Designing a minibinder for a DUF465 domain-containing protein

The target is a DUF465 domain-containing protein: MAEQDERELQAELARLQQEHRDLDAAIDALHQSPAPDLLRLQRLKKRKLLLRDRIAFIEDQITPDIIA

The starting binder is: SEEEELRELIEEYLEEFLPPEAAEYWRRVLNRIEGMSAEEMRRAYEEAREDFRREFRGELSDRKIEERLDSLDDFFSAYFAAAQ

A model of the two together, with the target as the first chain:
Amino acid sequence: MAEQDERELQAELARLQQEHRDLDAAIDALHQSPAPDLLRLQRLKKRKLLLRDRIAFIEDQITPDIIA
Amino acid sequence: SEEEELRELIEEYLEEFLPPEAAEYWRRVLNRIEGMSAEEMRRAYEEAREDFRREFRGELSDRKIEERLDSLDDFFSAYFAAAQ
């Protein structure tokens, strides 16, 4: 893999990981609400799953799991 | 309505995260449970969950099946709560 392409993937990965952590915090805050908005909660959970799958895809391109 | 929007979110999840045959399976479940009481929906989901494991073993890895079911548990639980 070209060094420039790997840098771009690692930058993308770091950004997605930060967004994933931010979503975790938002979901936790909604769960602590006395009247949680179920729709907003599930929209955040769906977004979090999209990020998880995208993160896994990028991680595989940087450090392939072909050993497993 | 919140119930309708949560159902739409499930449909979007199915389209984005499951292969066509598995997505079709869950769309049929969604159509079947529409109009049931929340308690009936929960029981139908539990049966569909078990059947999904059996039917899609070999087409999806066990790990993938469990990951998708964990997500579906959350989405359907919110849908059932909105239907109560």
């Amino acid at each position: 893999m070209a060094e420039q392409d790997e840098r771009e993937l690692q930058a993308e990965l770091a950004r997605l990981q930060q967004e994933h952590r931010d979503l975790d915090a938002a979901i936790d805050a909604l769960h602590q609400s006395p009247a949680p908005d179920l729709l907003r909660l599930q929209r955040l959970k769906k977004r979090k799953l999209l990020l998880r799958d995208r993160i896994a895809f990028i991680e595989d391109q940087i450090t392939p799991d072909i050993i497993a | 309505s919140e119930e309708e929007e949560l159902r739409e979110l499930i449909e979007e999840y199915l389209e984005e995260f499951l292969p066509p045959e598995a997505a079709e399976y869950w769309r049929r479940v969604l159509n079947r449970i529409e109009g049931m009481s929340a308690e009936e929906m929960r029981r139908a989901y539990e049966e569909a969950r078990e059947d999904f494991r059996r039917e899609f073993r070999g087409e999806l890895s066990d790990r993938k099946i469990e990951e998708r079911l964990d997500s579906l548990d959350d989405f359907f639980s919110a849908y059932f709560a909105a239907a109560q």

All structures and binding changes here are predicted and scored by computer, not measured in the lab.

Problem: The first round makes two mutations in the binder's helix 1, E2Q and L6M. How does the result compare with the start?

Solution: The modelled interface improves greatly. E2 hydrogen-bonds to the backbone of target L38 but lies near the negative D37; neutral Q2 gives up both the bond and the repulsion. M6 packs against target L38, L39 and Q42, as leucine does. Elsewhere, binder L9 reaches target K46, and binder D74 gains a hydrogen bond to Q42 and a salt bridge to K45. Neither mutation can be credited alone. This design becomes the template, the running best on which new mutations are made and judged.

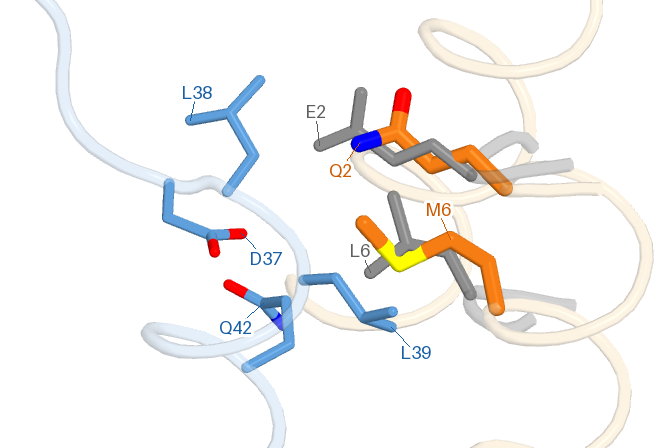
E2Q and L6M near target D37, L38, L39 and Q42, with old side chains gray, new ones orange and target residues blue. Here and below, any dashes link polar atoms that lie close in one sampled model; only those that persist from model to model count as bonds in the text.

Problem: What does S71E, in the binder's helix 4, do?

Solution: It is superior by the score and joins the template. Serine only grazes target L49, whereas the longer glutamate rests against it and forms a salt bridge with R52. These gains appear to outweigh the loss of a bridge between binder R68 and target D53.

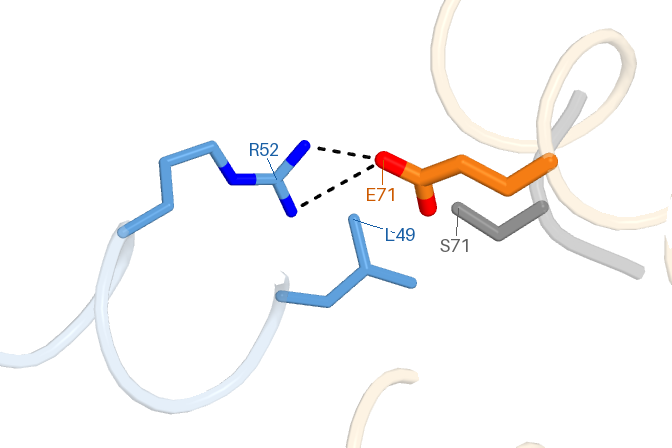
S71E with target L49 and R52.

Problem: Does moving a side-chain branch with L9I, in helix 1, matter?

Solution: The score is about the same, so the template stands. Isoleucine keeps leucine's contacts with target Q42, R43 and K46 and adds L39, while binder D74 loses its hydrogen bond to Q42. Either hydrophobic shape seems to fit.

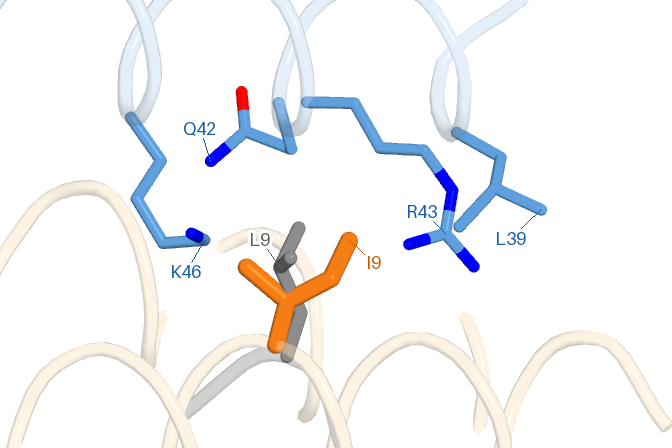
L9I with target L39, Q42, R43 and K46.

Problem: How do two glutamines in helix 4, D74Q and A78Q, fare?

Solution: The pair is far inferior by the score and is dropped. In the template, D74 pairs with target K45, and the small A78 sits against target Q42. Lost charge or added bulk could be responsible, but the variant cannot be placed reliably on the target, so its contacts are unknown.

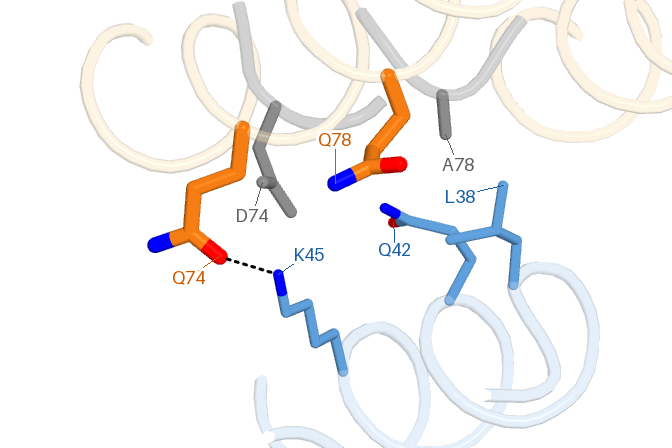
D74Q and A78Q with target L38, Q42 and K45.

Problem: What about neighboring leucines, D74L and F75L?

Solution: The modelled interface deteriorates sharply, leaving no trustworthy pose, and neither is kept. Leucine cannot reproduce the salt bridge from D74 to target K45, and it is smaller than the F75 ring, which lies across target Q42, K45, K46 and L49. This round cannot separate the two effects.

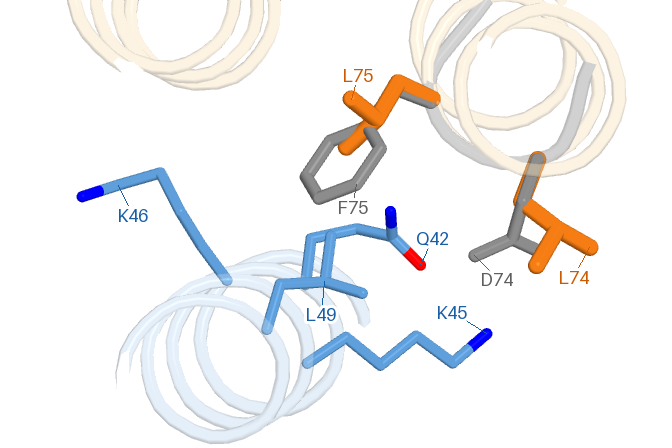
D74L and F75L, laid onto the template's pose, with target Q42, K45, K46 and L49.

Problem: What follows from combining E12L in helix 1 with D74H in helix 4?

Solution: The variant is predicted to bind much more weakly and is discarded. Each mutation removes an acid that pairs with a target lysine, E12 with K46 and D74 with K45. Poorer charge matching is a plausible cause, though the new arrangement is too uncertain to inspect.

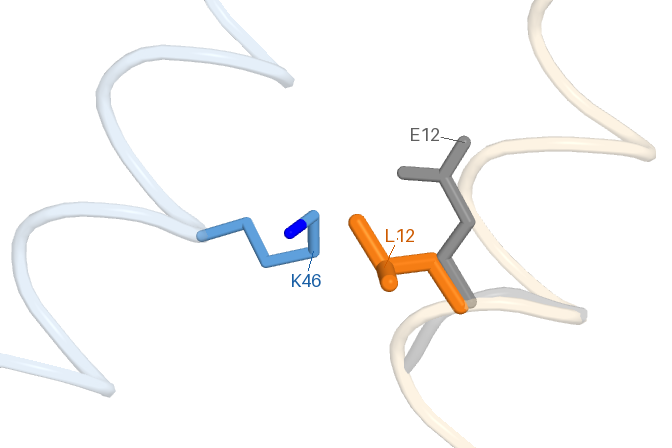
E12L, laid onto the template's pose, with target K46.

Problem: How does the binder respond to E5Y in helix 1?

Solution: It is far inferior by the score, so E5 stays. The glutamate lies against target L39 and forms a salt bridge with R43. Tyrosine yields no dependable pose, which suggests that the site needs the charge, lacks room for a ring, or both.

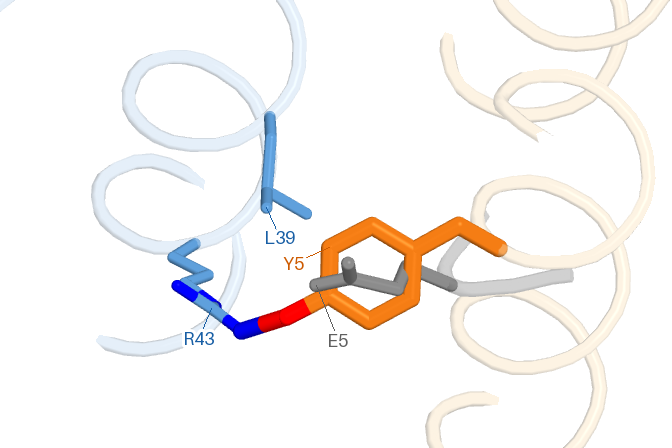
E5Y with target L39 and R43.

Problem: What does F75L do by itself?

Solution: Predicted binding is much weaker, and the template keeps F75. This mutation alone leaves the binder's placement uncertain. Leucine is still hydrophobic, so the broad ring's coverage of target Q42, K45, K46 and L49 probably matters. Lysines have long hydrocarbon stems that can lie against such a ring.

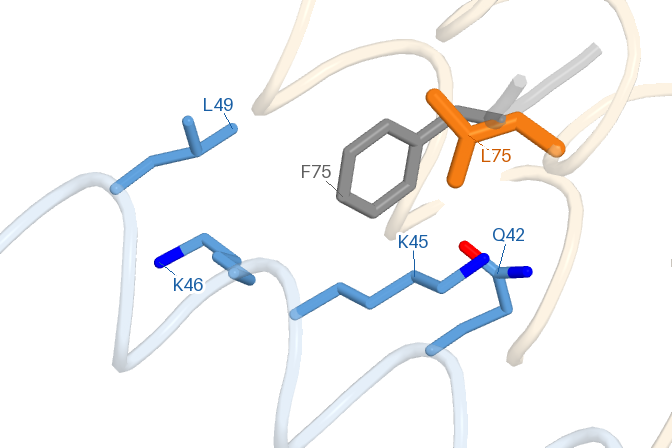
F75L with target Q42, K45, K46 and L49.

Problem: And what does D74Q do by itself?

Solution: The modelled interface deteriorates, so D74 remains. Aspartate's hydrogen bond to target Q42 and salt bridge to K45 give way to glancing contacts, pointing to a role for the negative charge. The setback is smaller than with D74Q and A78Q together, implying that A78Q adds harm in that pair.

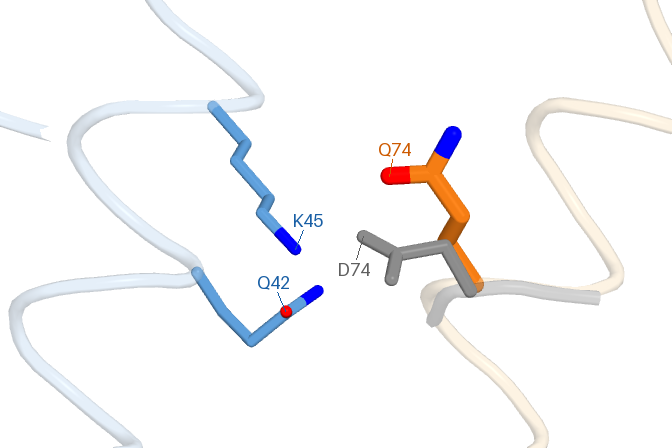
D74Q with target Q42 and K45.

Problem: M6F enlarges one helix 1 side chain while L9V shrinks another. What is the net effect?

Solution: The score hardly moves, and the template is unchanged. F6 covers the same target residues as methionine, L38, L39 and Q42, while V9 retains only K46. Binder Y13 loses contact with target L49, and the hydrogen bond from binder D74 to Q42 is replaced by one involving backbone. The contacts do not explain why the thinner packing is tolerated.

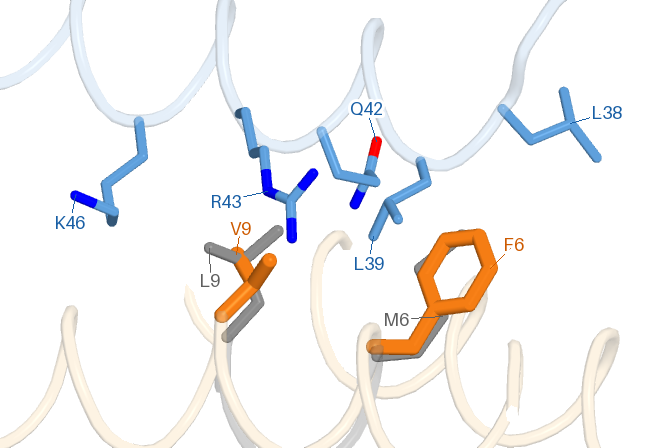
M6F and L9V with target L38, L39, Q42, R43 and K46.

Problem: How does M6Y perform alongside D74S?

Solution: This design is inferior by the score and is set aside. Y6 preserves the packing and adds a hydrogen bond to the backbone of target L39, and binder R68 regains its bridge to target D53. S74, however, scarcely reaches target Q42 and K45. The resemblance to D74Q makes the missing aspartate the likelier cause, although neither mutation is tested alone.

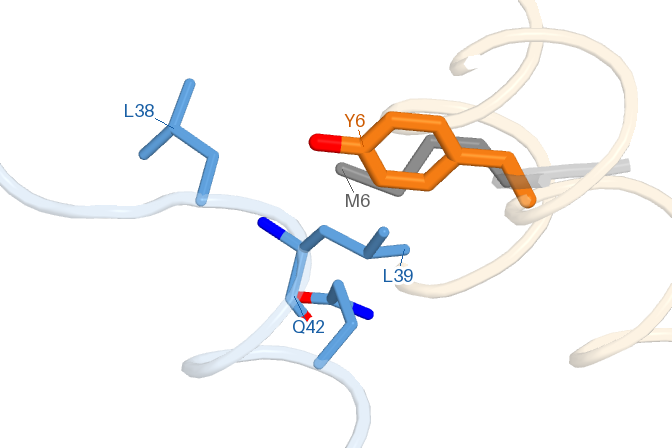
M6Y with target L38, L39 and Q42.

Problem: What happens when L9I is paired with E67S in helix 4?

Solution: Predicted binding is essentially unchanged, and neither is adopted. S67 gives up glutamate's salt bridge to target R52, I9 touches R43 and K46 but not Q42, and binder D74 loses its hydrogen bond. Meanwhile, binder Q2 settles against target L39 and binder R68 pairs with D53. The E67 bridge thus seems dispensable, perhaps because binder E71 also pairs with R52.

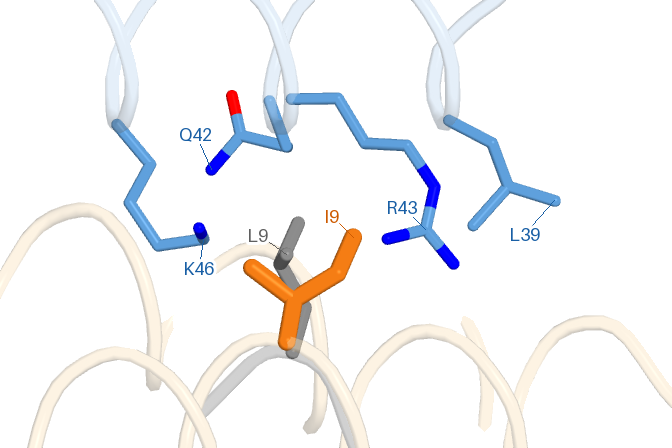
L9I with target L39, Q42, R43 and K46.

Problem: Does adding a hydroxyl with A78S change anything?

Solution: The design is level with the template by the score, so alanine stays. Serine maintains the contact with target Q42 and adds a hydrogen bond to it. Such a bond may bring little because both partners must first give up bonds to water.

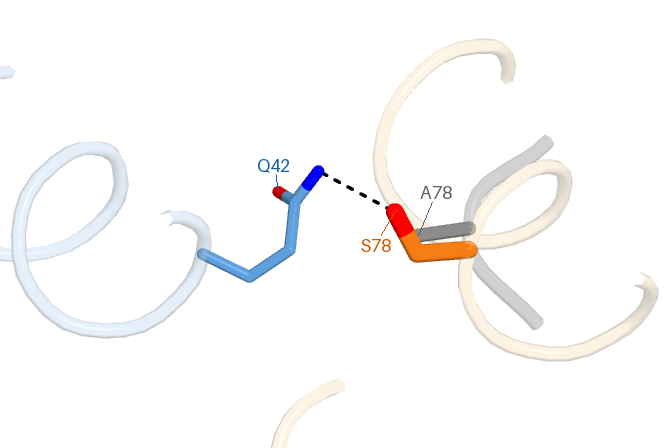
A78S with target Q42.

Problem: What comes of E12T together with F75M?

Solution: The modelled interface deteriorates severely, and both are rejected. Threonine cannot form the salt bridge that E12 makes with target K46, and flexible methionine lacks the flat face of F75. No reliable pose emerges. The result fits that of F75L, but either mutation could contribute.

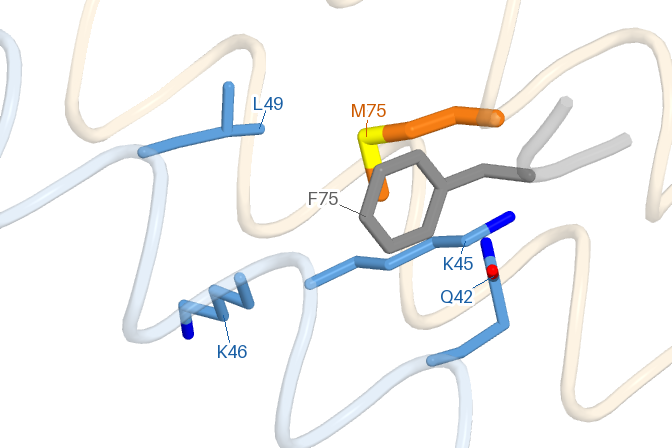
F75M with target Q42, K45, K46 and L49.

Problem: How does F17T, in helix 1, affect the design?

Solution: It is predicted to bind more weakly and is not retained. Phenylalanine rests against target L49, L50 and D53, whereas threonine merely brushes the latter two. A short, polar side chain probably leaves the target's leucines poorly covered.

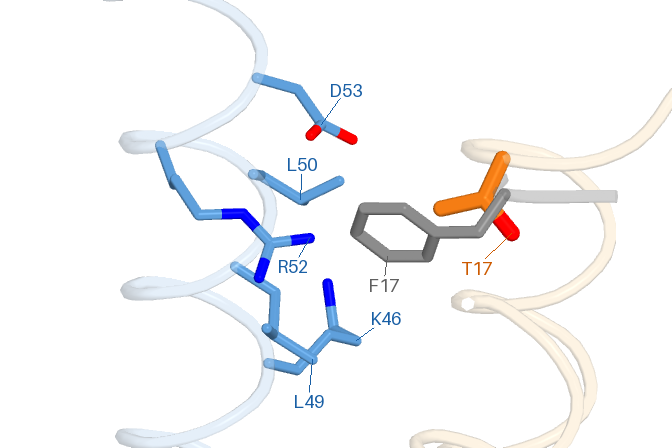
F17T with nearby target residues, including L49, L50 and D53.

Problem: What is the effect of L9I combined with F17L?

Solution: The modelled interface improves, and both mutations enter the template. I9 still contacts target Q42, R43 and K46, and L17 still contacts L49, L50 and D53. Binder R68 regains its bridge to D53, while binder D74 loses its hydrogen bond to Q42. Since L9I alone is neutral, F17L probably makes the difference, alone or with I9. Leucine may fit the patch more comfortably, though its unchanged partners do not show why.

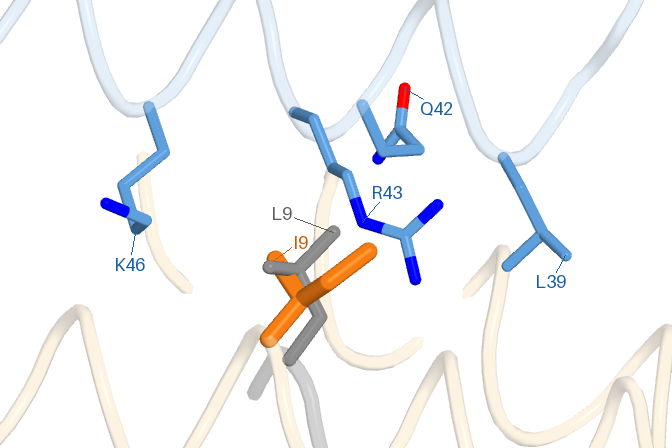
L9I with target L39, Q42, R43 and K46.

Problem: How do Y13W in helix 1 and E71Q in helix 4 fare together?

Solution: By the score they are far inferior, and the template stays as it is. Y13 lies against target K46 and L49, where tryptophan may be too bulky, and E71Q removes a charge that pairs with target R52. With no credible pose for the variant, either explanation remains open.

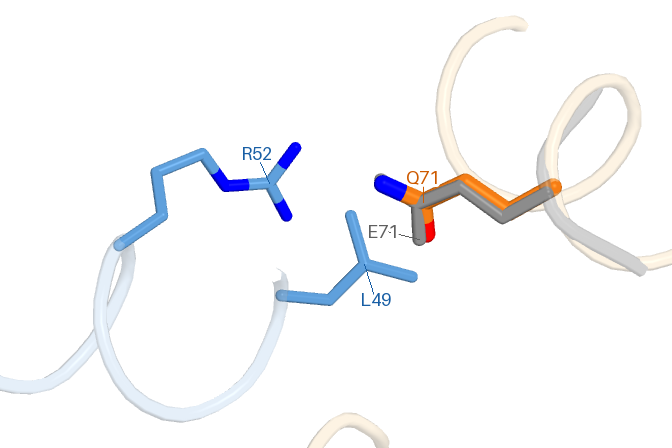
E71Q, laid onto the template's pose, with target L49 and R52.

Problem: What do Q2V and E5D do near the start of helix 1?

Solution: Predicted binding holds steady, and the pair is not carried forward. Both positions still touch target L39, but the shorter D5 loses the salt bridge to R43. That bridge therefore seems inessential here, so the E5Y result may reflect bulk or the loss of nearby negative charge.

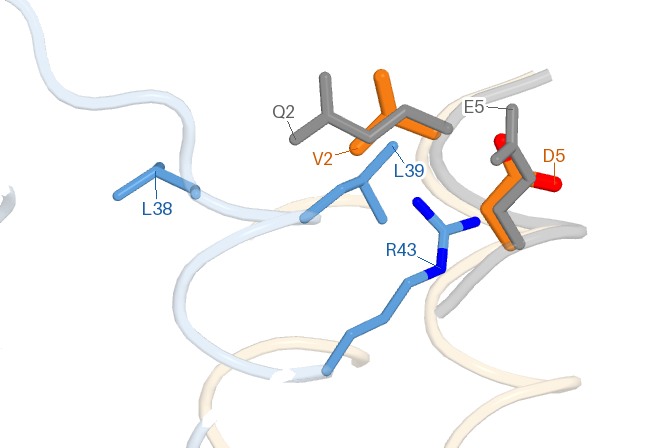
Q2V and E5D with target L38, L39 and R43.

The best design carries E2Q, L6M, L9I, F17L and S71E. It is far superior to the start by the score, and its interface is predicted with confidence.

Its sequence is: SQEEEMREIIEEYLEELLPPEAAEYWRRVLNRIEGMSAEEMRRAYEEAREDFRREFRGELSDRKIEERLDELDDFFSAYFAAAQ

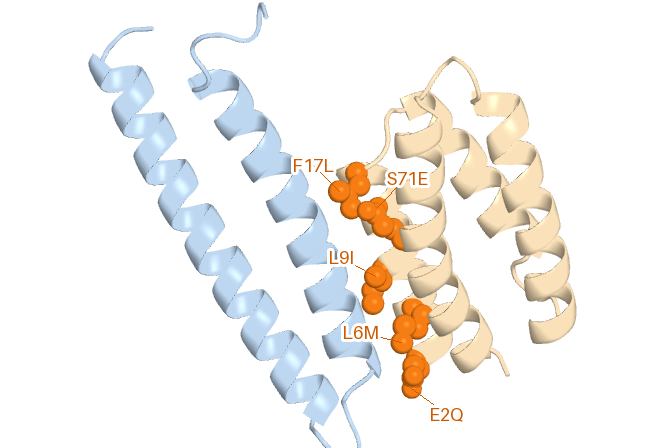
The final complex, with the target pale blue, the binder pale orange and side chains that differ from the start as orange spheres.

The predictions favor a binder whose helices 1 and 4 cover the target's leucines and set acids beside its lysines and arginines. For packing, they favor phenylalanine at binder position 75, across target Q42, K45, K46 and L49, and leucine at 17, against L49 and L50. Hydrophobic side chains at binder positions 6 and 9 cover the stretch from target L38 to K46 with some freedom of shape. Binder Y13 adds packing, and position 78 suits a small residue such as alanine or serine.

Among the binder's acids, the clearest support is for D74 facing target K45 and E71 facing R52. An acid at 5 sits near target R43, and binder E12 and E16 pair with K46, though their individual value is untested. Position 2, near the target's acidic D37, is neutral in the favored designs. The predictions argue against removing the charge at 74, replacing the ring at 75, putting a short polar residue at 17, or introducing tyrosine at 5 and, probably, a long side chain at 78.